The starting design is a 69-residue helical minibinder that lays its third helix across the strands and a neighbouring loop of Imm1, an immunity protein from Stenotrophomonas. Every structure here is computed, as is every verdict on whether binding rises, falls or holds; nothing is measured.

Target: MELDVNGQRVAATTPAQVGEALARANTLPAFELWATAPTGATLCMLRNGAHAWLMYIPVEGDAGVRSCGDATRIGSADYVLGNGQVDTYPLSWCVAVEQCLSAVSAFLHSGGDRPESIVWLAS

Starting binder: MKSPRELFREFRELVAAPGDDREAIDEIARAYSERLAELGRQGSLEAPMFRLVADRYGENYIARRRARQ

Predicted starting complex, target first:
Amino acid sequence: MELDVNGQRVAATTPAQVGEALARANTLPAFELWATAPTGATLCMLRNGAHAWLMYIPVEGDAGVRSCGDATRIGSADYVLGNGQVDTYPLSWCVAVEQCLSAVSAFLHSGGDRPESIVWLAS
Amino acid sequence: MKSPRELFREFRELVAAPGDDREAIDEIARAYSERLAELGRQGSLEAPMFRLVADRYGENYIARRRARQ
Repeated sequence: MELDVNGQRVAATTPAQVGEALARANTLPAFELWATAPTGATLCMLRNGAHAWLMYIPVEGDAGVRSCGDATRIGSADYVLGNGQVDTYPLSWCVAVEQCLSAVSAFLHSGGDRPESIVWLAS
Repeated sequence: MKSPRELFREFRELVAAPGDDREAIDEIARAYSERLAELGRQGSLEAPMFRLVADRYGENYIARRRARQ
């Protein structure tokens, strides 16, 4: 398993390392997180404050699917990427930060399975 | 006009072509990132997501090339 947070590779080989990495990332008010399984399956989490959303890519190069939160929410939130670039995404994609972190943990522990706790939609 | 998904598919095919020319890969990644950004400015909700994936894929290629040096 490979994990990087804001462009910095972090150790994520053991359950203890996963727990430490996610706890450390959670101290950041904003981050771009990428987890990659040996199979090529990839999970991305973007966070800014209370706003977060997920993207799951089943194989390297696939377009993937994104999280679905409250589909009735209108508006967007900004996210600061690891390189400082700001992206804007719909609030309807947002899922609670703790739910997103639990999904990242599940992905890493399963070796790349799509987290079942998240409702996924294709773009 | 091509959809964000079609643009992403083209990008993937172009960067997968034979050759290790970093400058060519960087140029392809930059061009498709800009095309996807333009679709986002035109109102596509998905284009920024496809741009994020495309940028990430290009970065992984650059990292693999550096590891071989």

From that helix, binder Met49, Leu52 and Val53 cover a largely hydrophobic patch that includes target Trp34, Trp53, Met55 and Trp93. Binder Arg51, Arg56 and Arg64 form salt bridges with target Asp87, Asp4 and Glu60, respectively. The first helix brings Phe8 and Arg12 against the target loop around Gly61.

Problem: Binder Glu46, in the third helix, rests against target Ser123. Would you expect Glu46Leu to improve, impair or maintain binding?

Solution: It is predicted to impair binding. The mutant has no reliably modelled pose, so we can only suppose that a polar side chain suits this serine neighbour better than a greasy one.

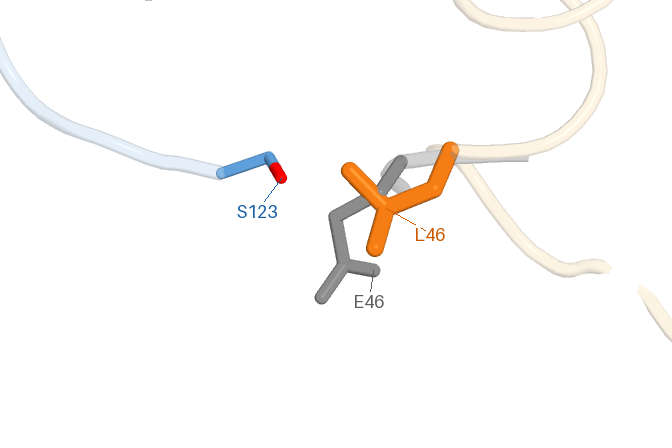
Glu46Leu beside target Ser123, with the old side chain gray, the new one orange and the target blue. These views use one predicted model apiece and draw its polar contacts as dashes; the description keeps to bonds found in a majority of the models.

Problem: Binder Tyr57, further along the helix, lies on target Glu60 and Gly61. Does Tyr57Ser strengthen the binder's hold?

Solution: No, predicted binding stays roughly where it was, and we keep the starting design. Serine makes no lasting contact, which suggests that the ring contributes little.

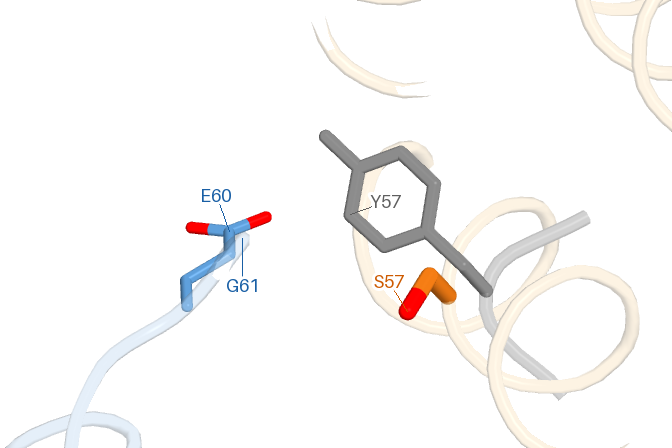
Tyr57Ser with target Glu60 and Gly61.

Problem: Binder Leu45, in a loop, touches target Pro90, while binder Met49 sits among target Trp53, Met55, Arg66, Trp93 and Ser123. What does Leu45Val+Met49Ser do to recognition of the target?

Solution: Predicted recognition suffers greatly, and no trustworthy pose emerges. Serine is plausibly too small and polar for the hydrophobic patch, but we cannot separate the two substitutions.

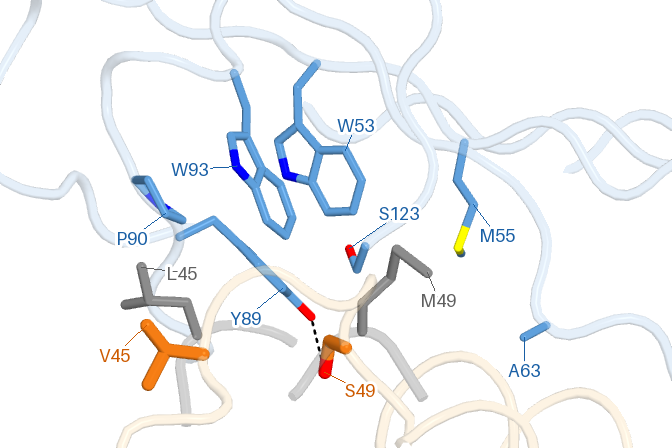
Leu45Val+Met49Ser with target Trp53, Met55, Pro90 and Trp93.

Problem: Binder Arg12 hydrogen-bonds to the backbone of target Gly61, and binder Phe50, in the third helix, touches target Ala63 and Ser123. How would you characterise the impact of Arg12His+Phe50Asn on the bound state?

Solution: It is predicted to be destabilised, and the mutant cannot be placed with confidence. Histidine's shorter reach, asparagine's polarity or both could be responsible.

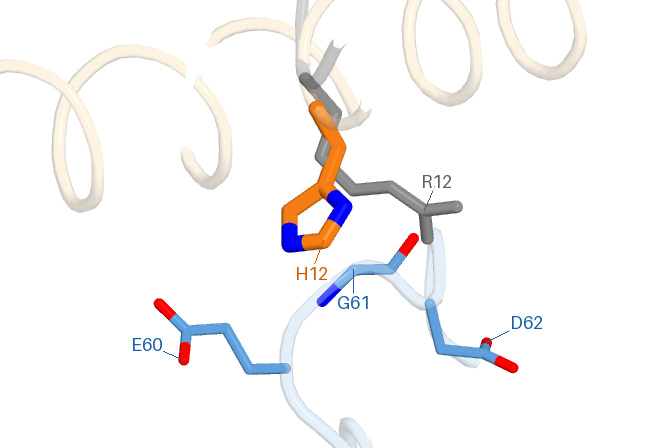
Arg12His with target Glu60, Gly61 and Asp62.

Problem: Binder Arg51 pairs with target Asp87. What do you expect of Arg51Ala relative to the running best?

Solution: Predicted binding is comparable, so arginine stays. Alanine has no steady partner; binder Met49 gains target Val65, and both it and binder Phe50 leave target Ser123. This salt bridge appears dispensable.

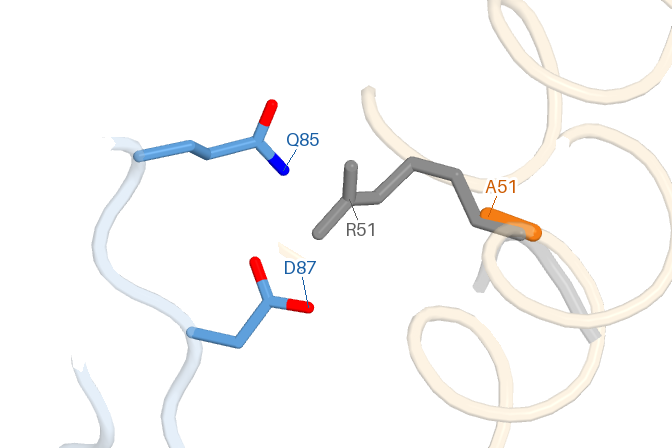
Arg51Ala with target Gln85 and Asp87.

Problem: Binder Arg56 pairs with target Asp4 and lies against target Trp34. What is your call on Arg56Ser: keep, cut or indifferent?

Solution: Cut; computed binding worsens. The pose is uncertain, but serine presumably offers neither the charge for the aspartate nor the length to cover the tryptophan.

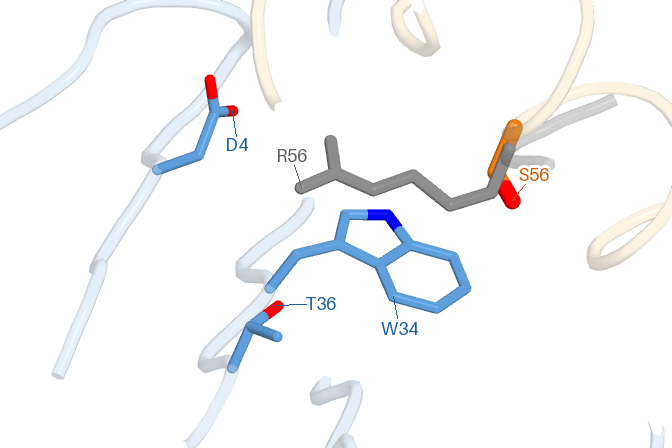
Arg56Ser with target Asp4, Trp34 and Thr36.

Problem: Binder Met49 occupies the patch by target Trp53, Met55 and Trp93, while binder Asn60, in the same helix, only grazes target Glu60. Is Met49His+Asn60Asp expected to improve, impair or maintain binding?

Solution: It is expected to maintain binding, and neither substitution is carried forward. Histidine gives up target Trp53 and Met55, but touches Val65 and hydrogen-bonds to Ser123 and the Ala63 backbone. Binder Leu52 and Val53 gain target Trp53 and Ala63, respectively, while the new aspartate finds no stable partner. Polar bonds may be making up for lost packing.

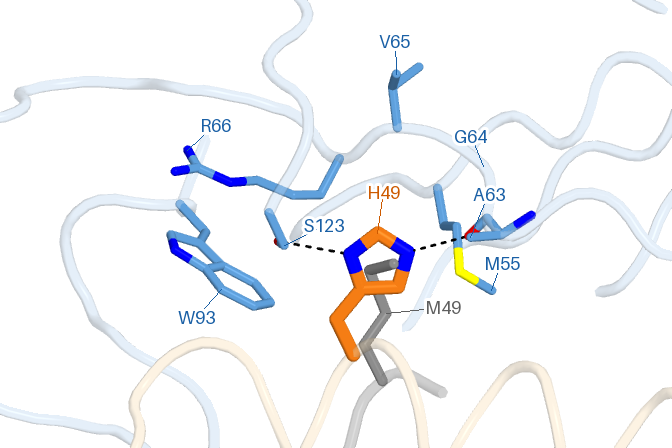
Met49His with target Met55, Ala63, Val65, Trp93 and Ser123.

Problem: Binder Phe50 leans on target Ala63 and Ser123. Does Phe50Met tighten the binder's grip?

Solution: Yes, predicted binding strengthens greatly, and this mutant becomes the running best. Met50 touches only target Ala63. Its neighbour Met49 trades target Ser123 for Gly64 and Val65, while binder Phe8 loses target Asp62 and binder Leu45 loses target Pro90. A flexible hydrophobic chain may let the helix settle against the target loop better than a rigid ring does.

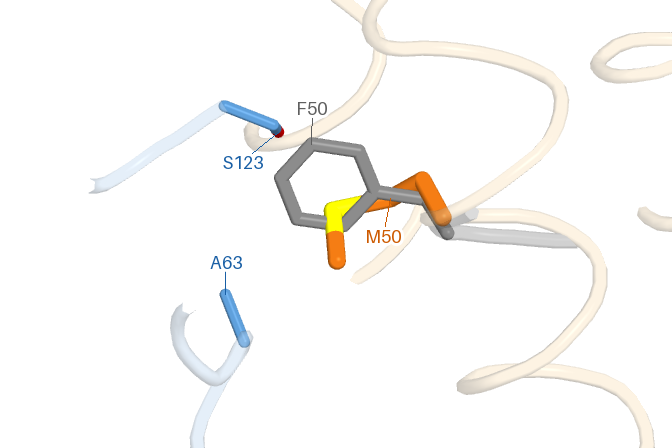
Phe50Met with target Ala63 and Ser123.

Problem: Binder Phe8, in the first helix, now covers target Gly61 and Ala63. Can you work out how Phe8Ile affects recognition?

Solution: Modelled recognition suffers badly. Isoleucine reaches only target Ala63. Although binder Arg5 gains a hydrogen bond to the backbone of target Gly64, binder Arg12 loses its bond to target Gly61, and binder Met49 leaves target Trp53. The broad ring probably helps seat the binder on this loop.

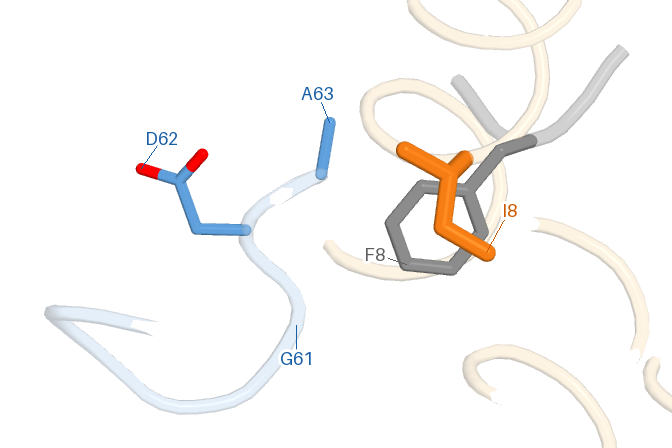
Phe8Ile with target Gly61, Asp62 and Ala63.

Problem: In the running best, binder Arg51 merely brushes target Gln85. What does Arg51Ser do to the bound state?

Solution: It is predicted to be strongly destabilised. Serine makes no persistent contact, but neither did the tolerated alanine, so contacts do not explain this. Serine's lower helix propensity could matter, as could the changed background with Met50.

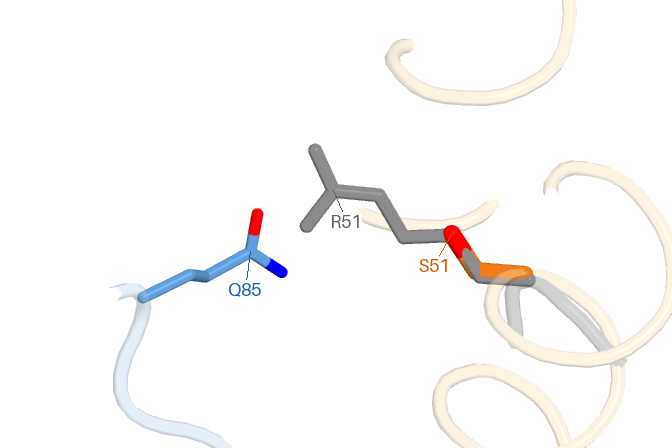
Arg51Ser with target Gln85.

Problem: Binder Arg56 still engages target Asp4 and Trp34. How should Arg56Met compare with the running best?

Solution: Predicted binding is much impaired. Methionine stays on target Trp34 but loses the salt bridge, and new hydrogen bonds from binder Arg5 to the target backbone at Gly64 and Ala122 do not compensate. Together with Arg56Ser, this points to a need for the charge.

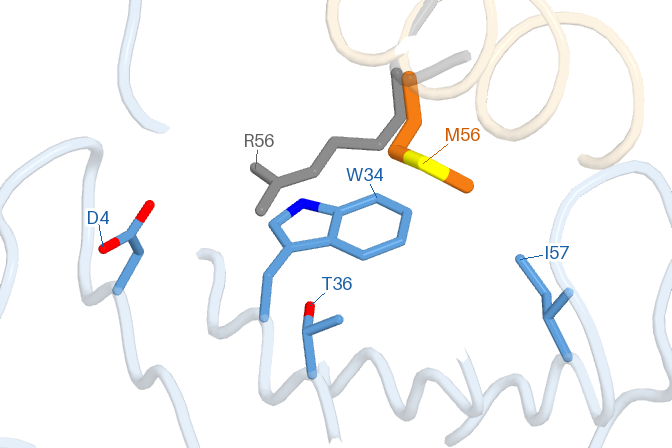
Arg56Met with target Asp4, Trp34, Thr36 and Ile57.

Problem: Binder Met49 now contacts target Trp53, Met55, Gly64, Val65, Arg66 and Trp93. For Met49Tyr, is it keep, cut or indifferent?

Solution: Keep; predicted binding improves, and Tyr49 joins Met50 in the running best. Tyrosine nestles against target Trp53, Met55, Ala63, Arg66, Trp93 and Ser123, and hydrogen-bonds to the backbone of Ala63, Gly64 and Val65. It seems to combine methionine's packing with the kind of polar bonding that histidine offers.

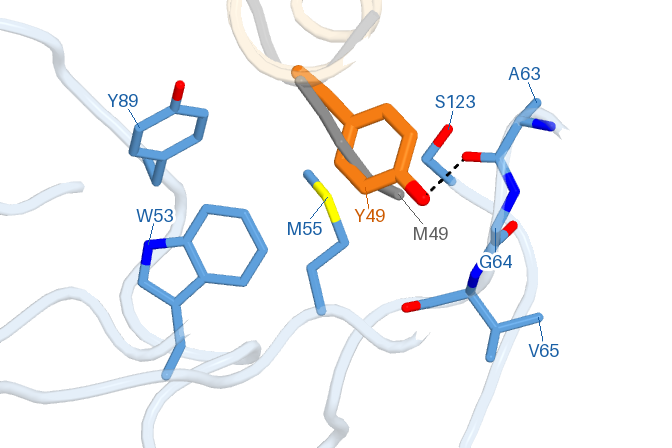
Met49Tyr with target Trp53, Met55, Ala63, Gly64 and Val65.

Problem: Neither binder Pro18, in the first helix, nor binder Tyr61, in the third, steadily touches the target. Is Pro18Ala+Tyr61Gln expected to improve, impair or maintain binding?

Solution: Predicted binding improves, and both substitutions enter the running best. Binder Gln61 hydrogen-bonds to target Glu60, while binder Ala18 makes no regular contact. The new bond may help, and so may removing a proline from a helix; neither is tested alone.

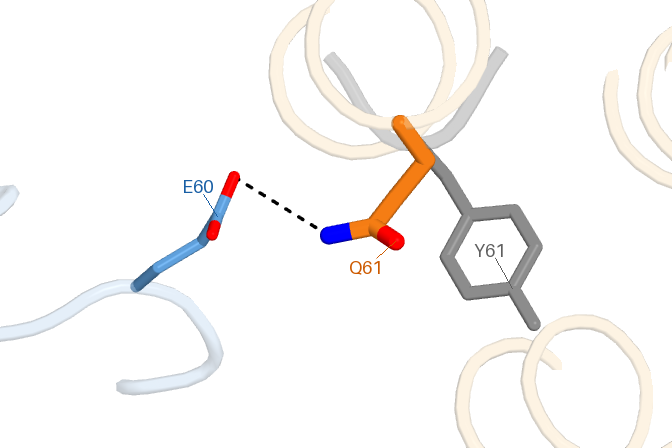
Tyr61Gln with target Glu60.

Problem: Binder Tyr57 still rests on target Glu60 and Gly61. Does Tyr57Leu give a stronger hold?

Solution: No, expected binding is about the same, so tyrosine remains. Leucine touches only target Glu60, while binder Arg5 bonds to target Ser123 and binder Phe8 gains target Asp62 and Ala63. As with serine, the position looks tolerant.

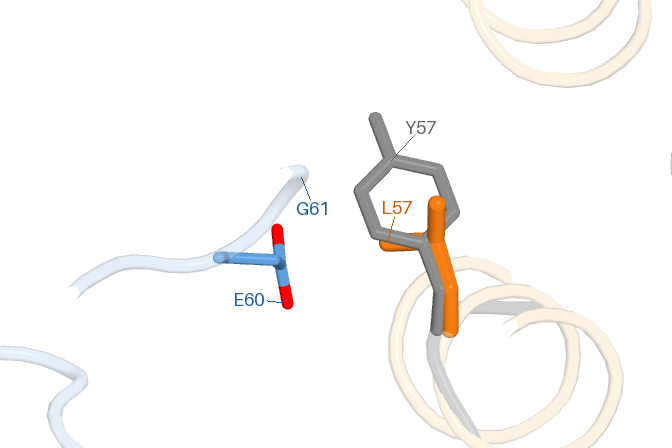
Tyr57Leu with target Glu60 and Gly61.

Problem: Binder Tyr49 both covers the target's hydrophobic patch and bonds to its loop backbone. How does Tyr49Ile affect recognition?

Solution: Predicted recognition suffers severely. Isoleucine retains target Met55, Arg66, Trp93 and Ser123, but loses Trp53, Ala63 and the backbone bonds. Binder Val53 gains target Ile57, yet the hydrogen bonds from binder Pro48 to target Tyr89 and from binder Gln61 to target Glu60 disappear. A short, branched hydrophobe apparently cannot replace tyrosine's reach and hydroxyl.

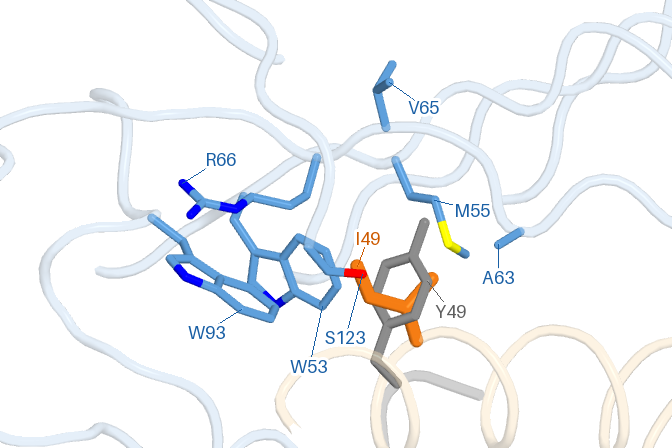
Tyr49Ile with target Trp53, Met55, Arg66 and Trp93.

Problem: Binder Tyr49 grips the target backbone from Ala63 to Val65, and binder Arg56 holds target Asp4 and Trp34. How would you describe the effect of Tyr49Thr+Arg56Gln on the bound state?

Solution: It is computed to be greatly destabilised, and the binder shifts position. Threonine touches target Trp53, Met55, Tyr89 and Trp93 without the backbone bonds, and glutamine keeps target Trp34 without the salt bridge. Both losses probably matter, though their shares are unknown.

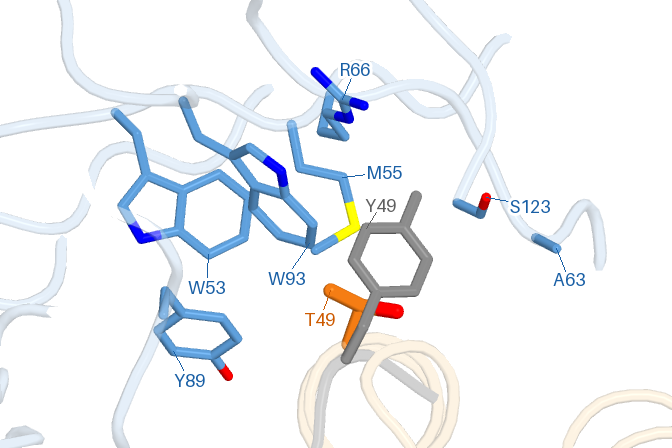
Tyr49Thr with target Trp53, Met55, Tyr89 and Trp93.

The best design overall is therefore Pro18Ala+Met49Tyr+Phe50Met+Tyr61Gln, which has a confidently modelled interface and is predicted to bind far better than the start.

Final binder: MKSPRELFREFRELVAAAGDDREAIDEIARAYSERLAELGRQGSLEAPYMRLVADRYGENQIARRRARQ

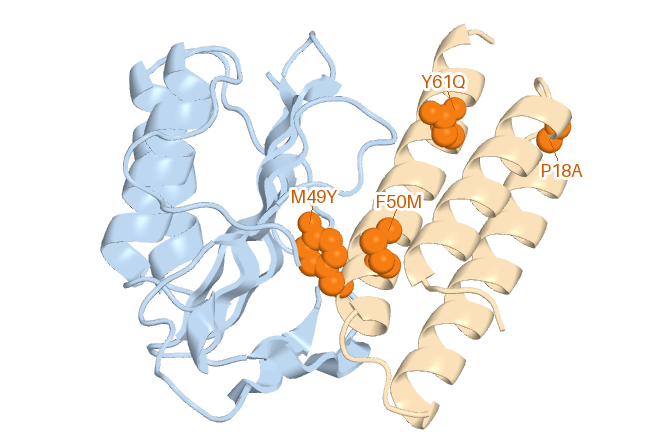
The whole final complex, with the target pale blue, the binder pale orange and the side chains that differ from the start as orange spheres.

What, then, does this target want from a binder? The predictions favour tyrosine at binder position 49, long enough to pack against target Trp53, Met55 and Trp93 while bonding to the loop backbone. Beside it, they favour a flexible methionine over phenylalanine at 50, against target Ala63. They also favour arginine at binder position 56, for target Asp4 and Trp34, and phenylalanine at binder position 8, over target Gly61. Binder Pro48, Leu52 and Val53 complete the packing, though none is varied here.

Around that core, binder Gln61 joins Arg64 in engaging target Glu60 and is favoured together with binder Ala18, while binder position 57 accepts serine or leucine. Binder Glu46 and Arg51 are best left alone, although alanine is tolerated at 51 in the starting design. The predictions argue against short or beta-branched side chains at 49, loss of the charge at 56, isoleucine at 8, leucine at 46 and serine at 51.